Scientist: A lone tyrosine sits where a strand meets the helices of this site, on a type II toxin-antitoxin system RelE/ParE family toxin from Alphaproteobacteria.

The target is: MKLRYTLRAATELEEVLSFIDERSPQGARSVKSRIQAVTALLLRYPQAGHPTSKSGIRRMIVYPYPYLIFYRVTETEIVIHGVRHSARRPSSSKPGK

The starting 85-residue minibinder is: DNQILEFNVLFYFFAEEAGGKRFFFLIMPIREDGKDRALAAIREQGKEPLFFTSDANVEGLKEIAKKLSKDAEIALYEVIKKLQQ

This is the structural model for those sequences.
């Protein structure tokens, strides 16, 4: 099984890490390490995240940080669709495919 | 040879400074059409990100560097040095 990011997820990941780095480079390193650990965990346990209201989308918290990883699981891959602060509204209100 | 991205590492993130500017690099190993590729999101602090793809090796990242501003190119060469460690 392999893992990939959508372009949107890659954009959101860069934004999250750079936002933190602008305040605390050490904080950005810590969050980066947790995101990497969580995504590695998902490769071993694809169903570890919680179901969401969107069919096929699961979410996983980047504990102890207030960030969520949104992803889909297929038979062959995990697709990361988003990386967002847990207090943010999802951007699903916009039209798109 | 010049492979510098490990596909068991899901992404790389670097912040580098050059010319009094701060740049952010997110580099993701991806597999595309049976080839080892890289997706790079590169952003100068305060500006919008630019996106690039390349081969997942030193030569591929150097091809991206040619497309950047002088200061961003310098910063990316520091990233390449760190990836080679």
């Amino acid at each position: 099984m392999k893992l990939r990011y959508t372009l949107r997820a890659a954009t959101e990941l860069e934004e999250v890490l750079s936002f933190i780095d602008e305040r605390s480079p050490q904080g950005a390193r810590s969050v980066k390490s947790r995101i990497q650990a969580v995504t590695a965990l998902l490769l071993r346990y694809p169903q570890a995240g919680h179901p969401t209201s969107k069919s096929g989308i699961r979410r996983m918290i980047v504990y102890p940080y207030p960030y969520l990883i949104f992803y889909r699981v297929t038979e062959t891959e995990i697709v990361i669709h988003g990386v967002r602060h847990s207090a943010r509204r999802p951007s699903s209100s916009k039209p798109g495919k | 040879d010049n492979q510098i991205l490990e596909f068991n590492v899901l992404f790389y993130f670097f912040a580098e400074e050059a010319g009094g500017k701060r740049f952010f690099f997110l580099i993701m190993p991806i597999r595309e059409d049976g080839k080892d590729r890289a997706l790079a999101a590169i952003r100068e602090q305060g500006k919008e990100p630019l996106f690039f793809t390349s081969d997942a090796n030193v030569e591929g990242l150097k091809e991206i560097a040619k497309k950047l501003s002088k200061d961003a190119e310098i910063a990316l060469y520091e990233v390449i040095k760190k990836l080679q460690q």

What are the comparisons based on?

Colleague: Every verdict on binding, like every structure, is computed rather than measured.

Scientist: Taking the start as the baseline, what does the binder edit M28->Q do?

Colleague: Predicted affinity decreases. This third-strand methionine rests against that tyrosine, target Y5, and against target A10. The design has no reliable pose, but a polar amide probably suits this greasy patch less well.

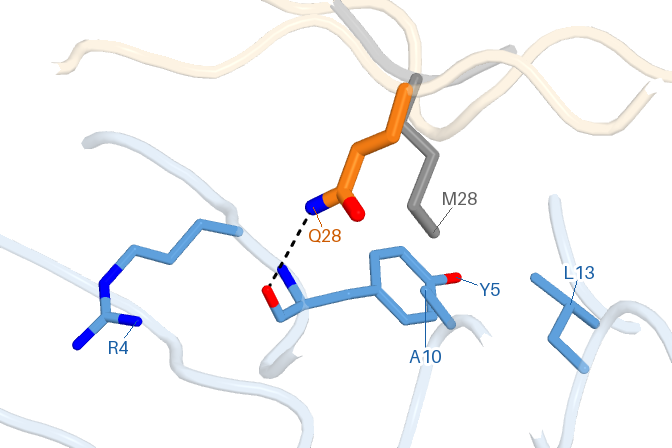
M28->Q near target Y5 and A10, with the old side chain gray, the new one orange and target residues blue. Throughout, dashed lines are the polar contacts of just the one model drawn; the description keeps to bonds found in a majority of the models.

Scientist: What about F13->I + R43->I?

Colleague: The calculation disfavors the pair. Binder F13, on the second strand, covers target L17, S18 and K32. Binder R43, on the fourth, forms salt bridges with target E14 and E22 and a hydrogen bond with S18. Isoleucine offers neither a ring nor a charge, so either edit could be responsible.

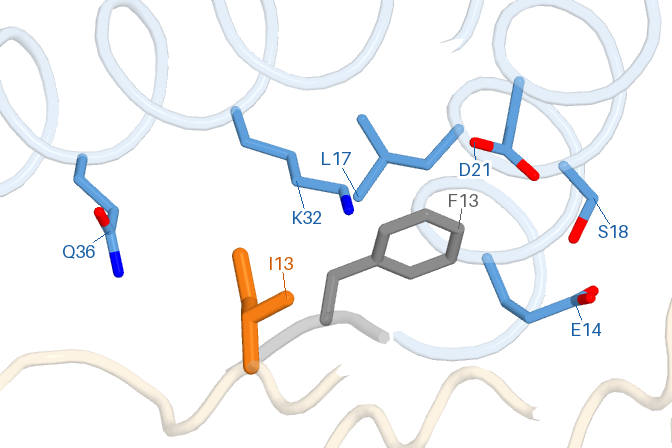
F13->I beside target L17, S18 and K32.

Scientist: And F11->Y, in a loop?

Colleague: It is predicted to be harmful. Binder F11 nestles among target L13, L17, K32, I35 and Q36. An added hydroxyl may be awkward in such largely nonpolar surroundings, though its placement is uncertain.

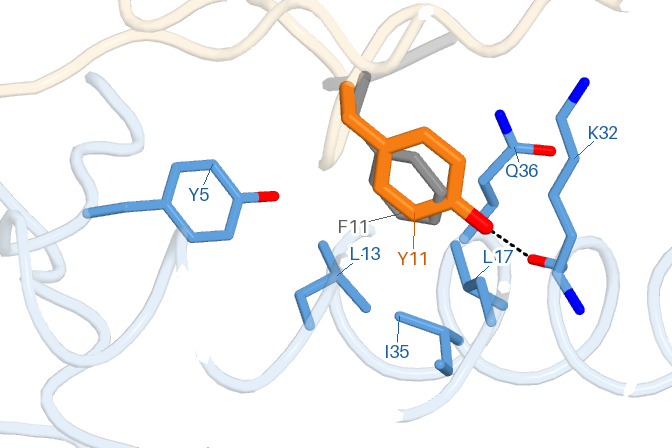
F11->Y among target L13, L17, K32, I35 and Q36.

Scientist: How does R22->L fare?

Colleague: It is predicted to be harmless, with no gain, so the baseline stays. Binder R22 reaches from the third strand to pair with target D21. Leucine cannot form that salt bridge, which suggests the bridge contributes little.

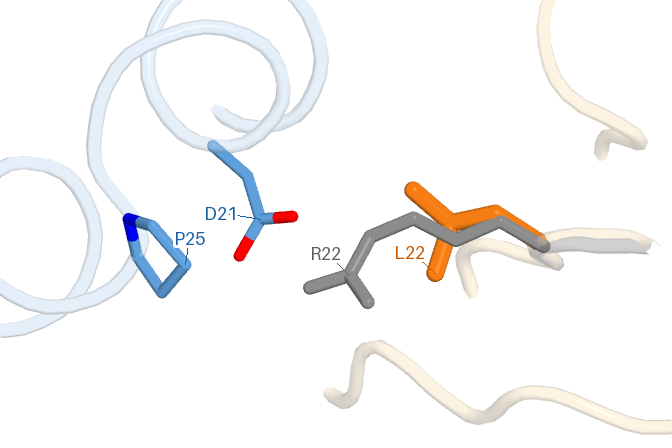
R22->L laid onto the baseline pose, near target D21 and P25.

Scientist: What happens with F11->H + A15->L?

Colleague: Predicted affinity is about unchanged, and neither edit is kept. Histidine puts a more polar ring at binder position 11, while leucine enlarges a second-strand residue that only grazes target D21. Their effects might offset each other, but there is no dependable pose to explain the tie.

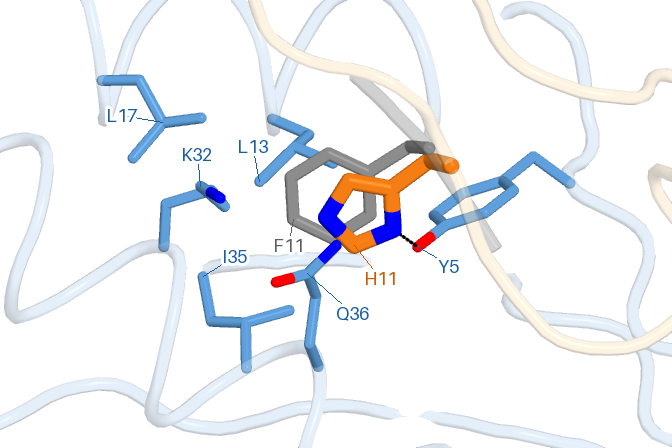
F11->H with target L13, L17, I35 and Q36.

Scientist: What does F13->I do alone?

Colleague: It is computed to be unfavorable even with binder R43 intact. The flat ring probably covers the target helix around L17 and S18 better than a branched side chain can.

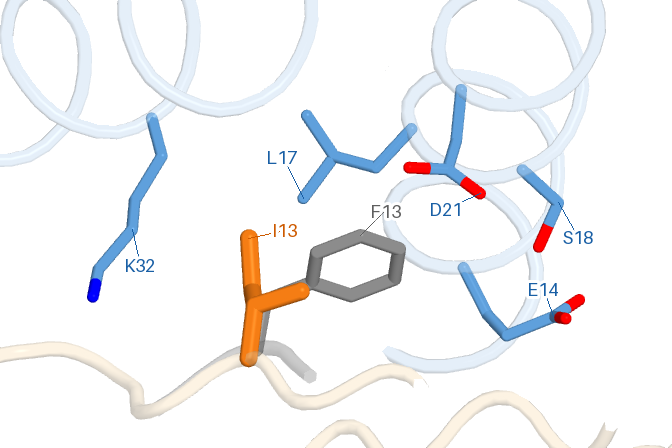
F13->I near target L17, S18, D21 and K32.

Scientist: And R22->S + F51->A?

Colleague: This design is disfavored by the calculation. Binder F51, on the fifth strand, lies against target L7 and T11, and alanine has far less reach. Since binder position 22 tolerates leucine, the missing ring is the likelier cause, though the edits are not separated.

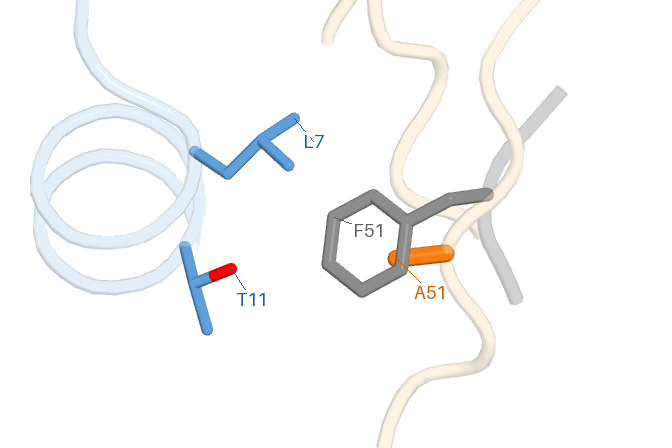
F51->A beside target L7 and T11.

Scientist: What about L5->F, on the first strand?

Colleague: Predicted affinity increases, and this design becomes the baseline. Neither the leucine nor the phenylalanine touches the target consistently, so the contacts do not explain the gain.

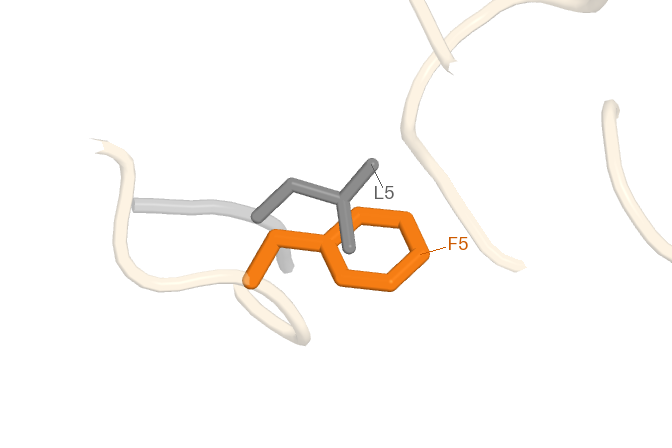
L5->F, with no target residue close enough to be drawn.

Scientist: On that baseline, how does F11->V do?

Colleague: The calculation disfavors it. Valine is hydrophobic but may be too short to fill the space the ring occupies between target L13, L17 and I35. Its own position cannot be modelled with confidence.

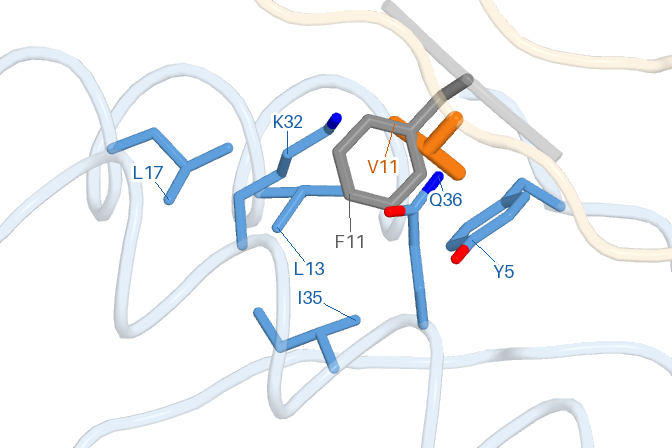
F11->V among target L13, L17, I35 and Q36.

Scientist: And L10->E + F11->I?

Colleague: Predicted affinity increases greatly, and both edits join the baseline. Binder L10 contacts target L3 and T39, whereas glutamate only brushes target Q36. Binder I11 keeps the ring's contacts with target L13, K32 and Q36, gives up L17 and I35, and adds a backbone hydrogen bond to K32 alongside the one to Q36.

Elsewhere, binder V9 gains target A40, binder F13 gains target D21, and binder L26 loses target A10. The loop seems to settle differently against the helix, but neither edit can take the credit alone.

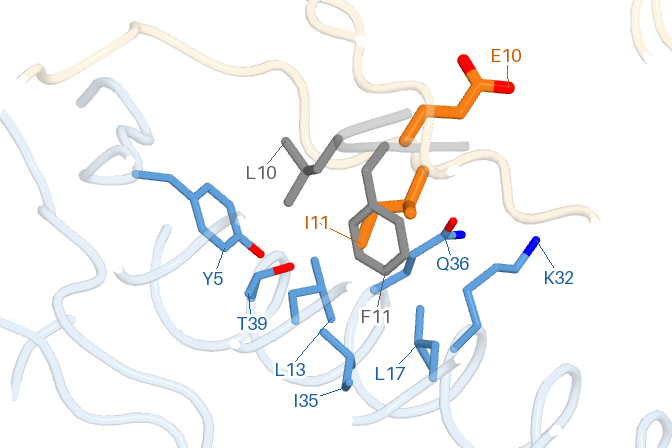
L10->E + F11->I with target L13, K32, Q36 and T39.

Scientist: What follows from I11->Q?

Colleague: It is computed to be strongly unfavorable. Glutamine could still make backbone hydrogen bonds, so the likely cost is replacing isoleucine's hydrocarbon with an amide beside target L13. No trustworthy pose confirms that.

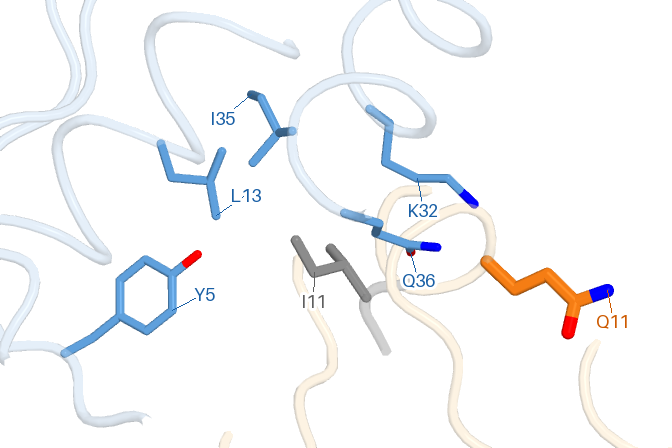
I11->Q laid onto the baseline pose, near target L13, K32 and Q36.

Scientist: How about D1->W + L26->V?

Colleague: Predicted affinity decreases sharply. In the baseline, binder D1 touches target L7 from the chain's tip, and binder L26, on the third strand, meets target L13 and E14. Tryptophan may crowd the first spot, or valine may fall short of the second.

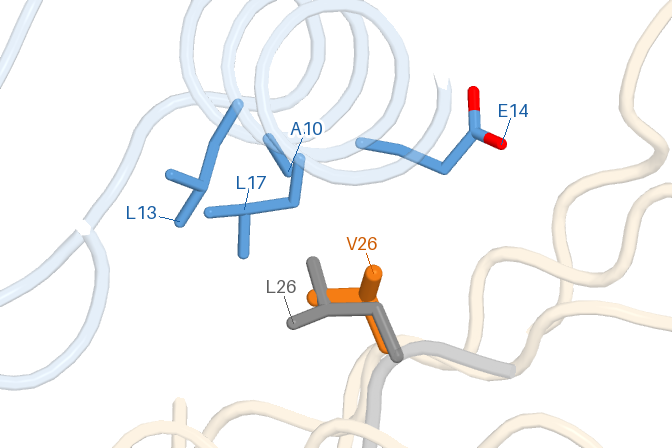
L26->V near target A10, L13, E14 and L17.

Scientist: And I11->F + F51->V?

Colleague: Together they are predicted to be very harmful. The restored binder F11 reaches target L17 and I35 again but lacks isoleucine's backbone hydrogen bonds, while binder V51 scarcely reaches target L7 and T11. Among other shifts, binder F7 loses target R4 and binder L39 gains target L7. Both an altered loop fit and thinner packing may contribute.

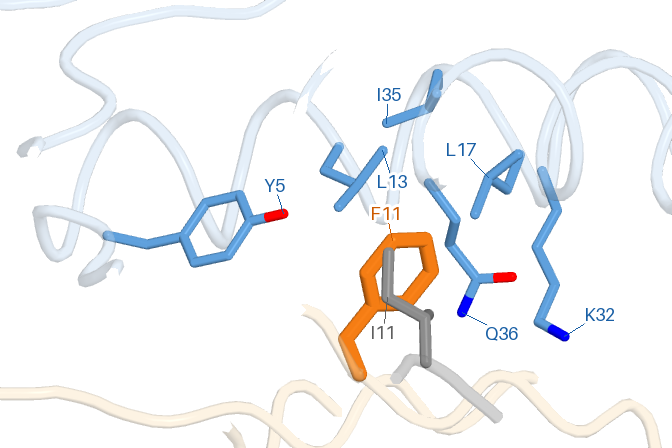
I11->F among target L13, L17, K32, I35 and Q36.

Scientist: What does R43->H do?

Colleague: It is strongly disfavored by the calculation. Here the arginine forms a salt bridge with target E14 and a hydrogen bond with target S18. Histidine is shorter and mostly uncharged, so it is probably a poor partner for that glutamate.

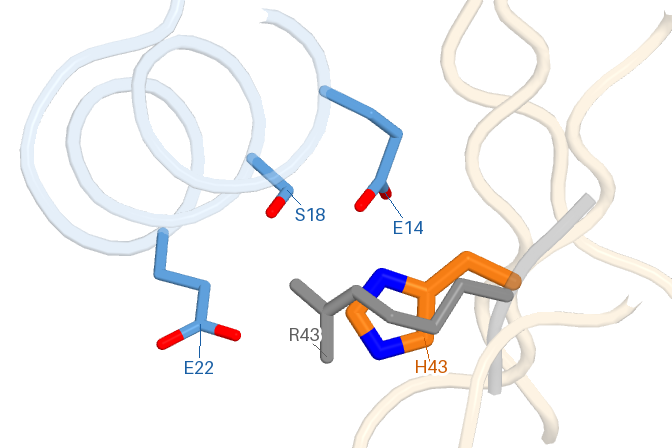
R43->H beside target E14, S18 and E22.

Scientist: What about F7->V, just past the first strand?

Colleague: It is computed to be strongly favorable and enters the baseline. Valine keeps the backbone-to-backbone hydrogen bond with target L3 and the contacts with target R4 and Y5, and now also presses against L3. Binder F5 gains target L7, and binder F51 gains target A10 and E14, although binder A41 eases off target E14 and binder R43 loses its bond to target S18. Valine prefers an extended backbone, which may help this segment pair with the target strand.

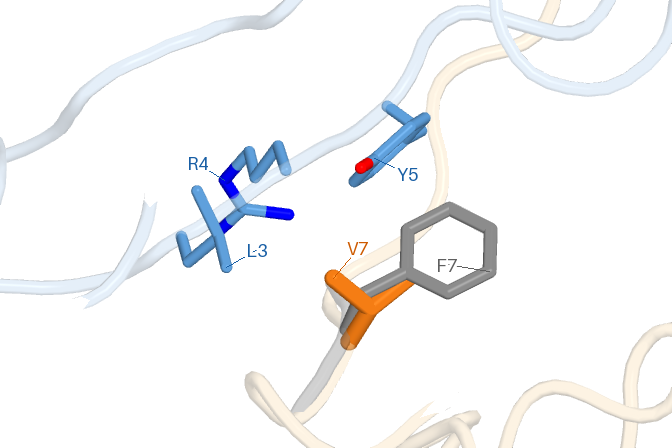
F7->V alongside target L3, R4 and Y5.

Scientist: How does E10->K + R22->N compare?

Colleague: Predicted affinity hardly moves, so the baseline stands. Binder K10 brings a positive charge close to target K32, and binder N22 gives up the salt bridge to target D21. The bridge from binder E6 to target K2 also disappears. Water may screen these charges enough that they matter little.

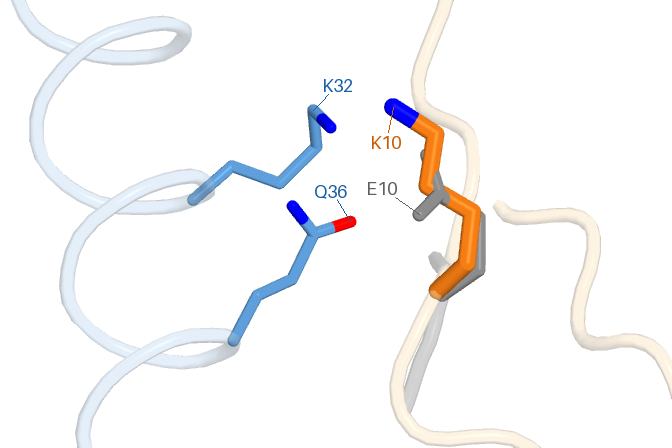
E10->K near target K32 and Q36.

Scientist: And the loop edit Q45->N?

Colleague: It is computed to be neutral and is not carried forward. The shorter amide trades packing against target E22 for a hydrogen bond to it. Binder R43 regains target S18 and binder A41 regains target E14, while binder F51 loses target A10 and E14, apparently an even exchange.

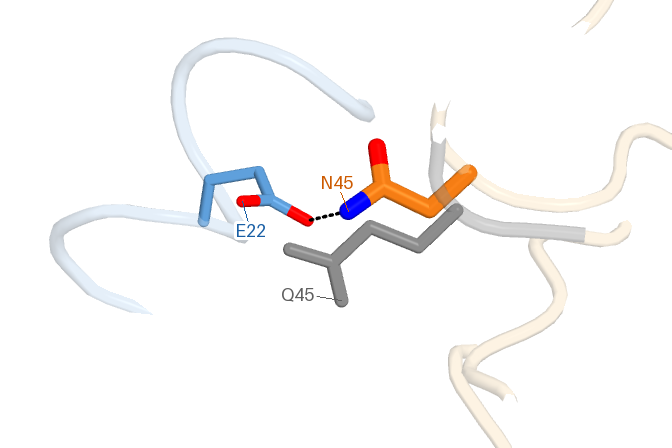
Q45->N beside target E22.

Scientist: What happens with F13->N + M28->G?

Colleague: There is a large decrease in predicted affinity. In the baseline, binder F13 covers target L17, S18 and D21, and binder M28 lies against target Y5 and L13. The design yields no reliable pose, but stripping nonpolar surface from both positions plausibly explains the loss, in line with their single edits.

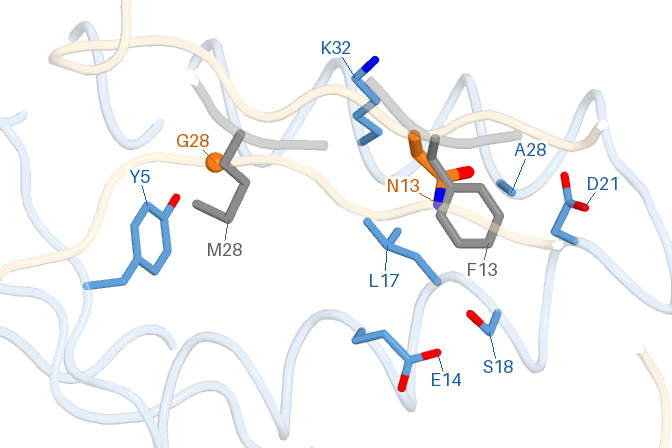
F13->N + M28->G with target Y5, L17, S18 and D21.

Scientist: And A41->N + F51->S?

Colleague: The calculation neither favors nor disfavors this design, leaving the baseline in place. Serine gives up most of the ring's contact with target L7, A10, T11 and E14. On the fourth strand, binder N41 hydrogen-bonds to target T11 and leans on E14, which alanine only skims. Binder R43 and Q45 add hydrogen bonds to target S18 and E22, respectively. These polar contacts may compensate for the ring.

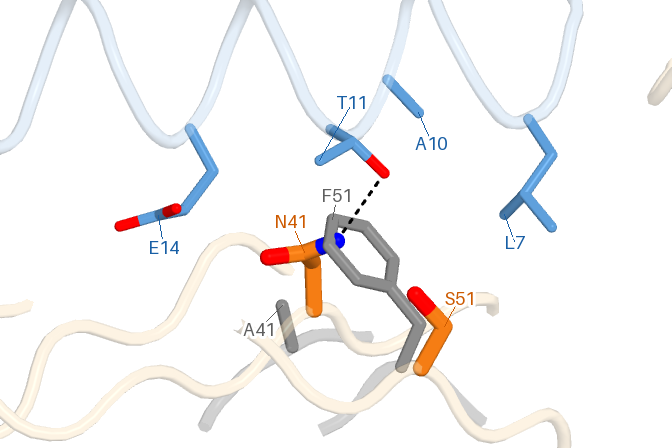
A41->N + F51->S near target L7, A10, T11 and E14.

Scientist: Which design comes out best overall?

Colleague: The one carrying L5->F + F7->V + L10->E + F11->I. The calculation strongly favors it over the start, and its interface is predicted with confidence.

Its sequence is: DNQIFEVNVEIYFFAEEAGGKRFFFLIMPIREDGKDRALAAIREQGKEPLFFTSDANVEGLKEIAKKLSKDAEIALYEVIKKLQQ

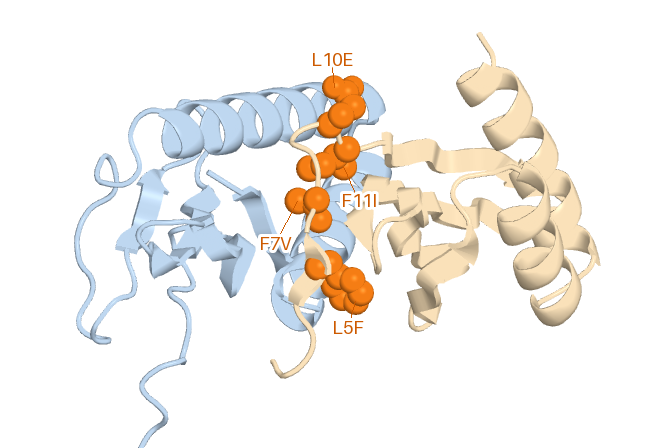
The whole final complex, with the target pale blue, the binder pale orange and side chains that differ from the start as orange spheres.

Scientist: So what does this target want from a binder?

Colleague: The predictions favor backbone pairing along the target's first strand, where binder Q3, F5 and V7 hydrogen-bond to target L7, Y5 and L3, respectively. Phenylalanine is preferred to leucine at binder position 5, and valine to phenylalanine at 7.

Against the helices, they favor hydrophobic side chains of suitable shape: isoleucine at binder position 11, introduced together with glutamate at 10, for target L13, K32 and Q36; phenylalanine at 13 for target L17; and methionine at 28 for target Y5 and L13. Binder L26 and F51 seem worth keeping, though the evidence comes only from paired edits, and serine at 51 is tolerated alongside asparagine at 41.

The best-supported charge is binder R43 facing target E14, while binder positions 10, 22 and 45 appear more forgiving. The predictions advise against histidine at 43, glutamine at 11 or 28, valine or tyrosine at 11, and removing the ring at 13.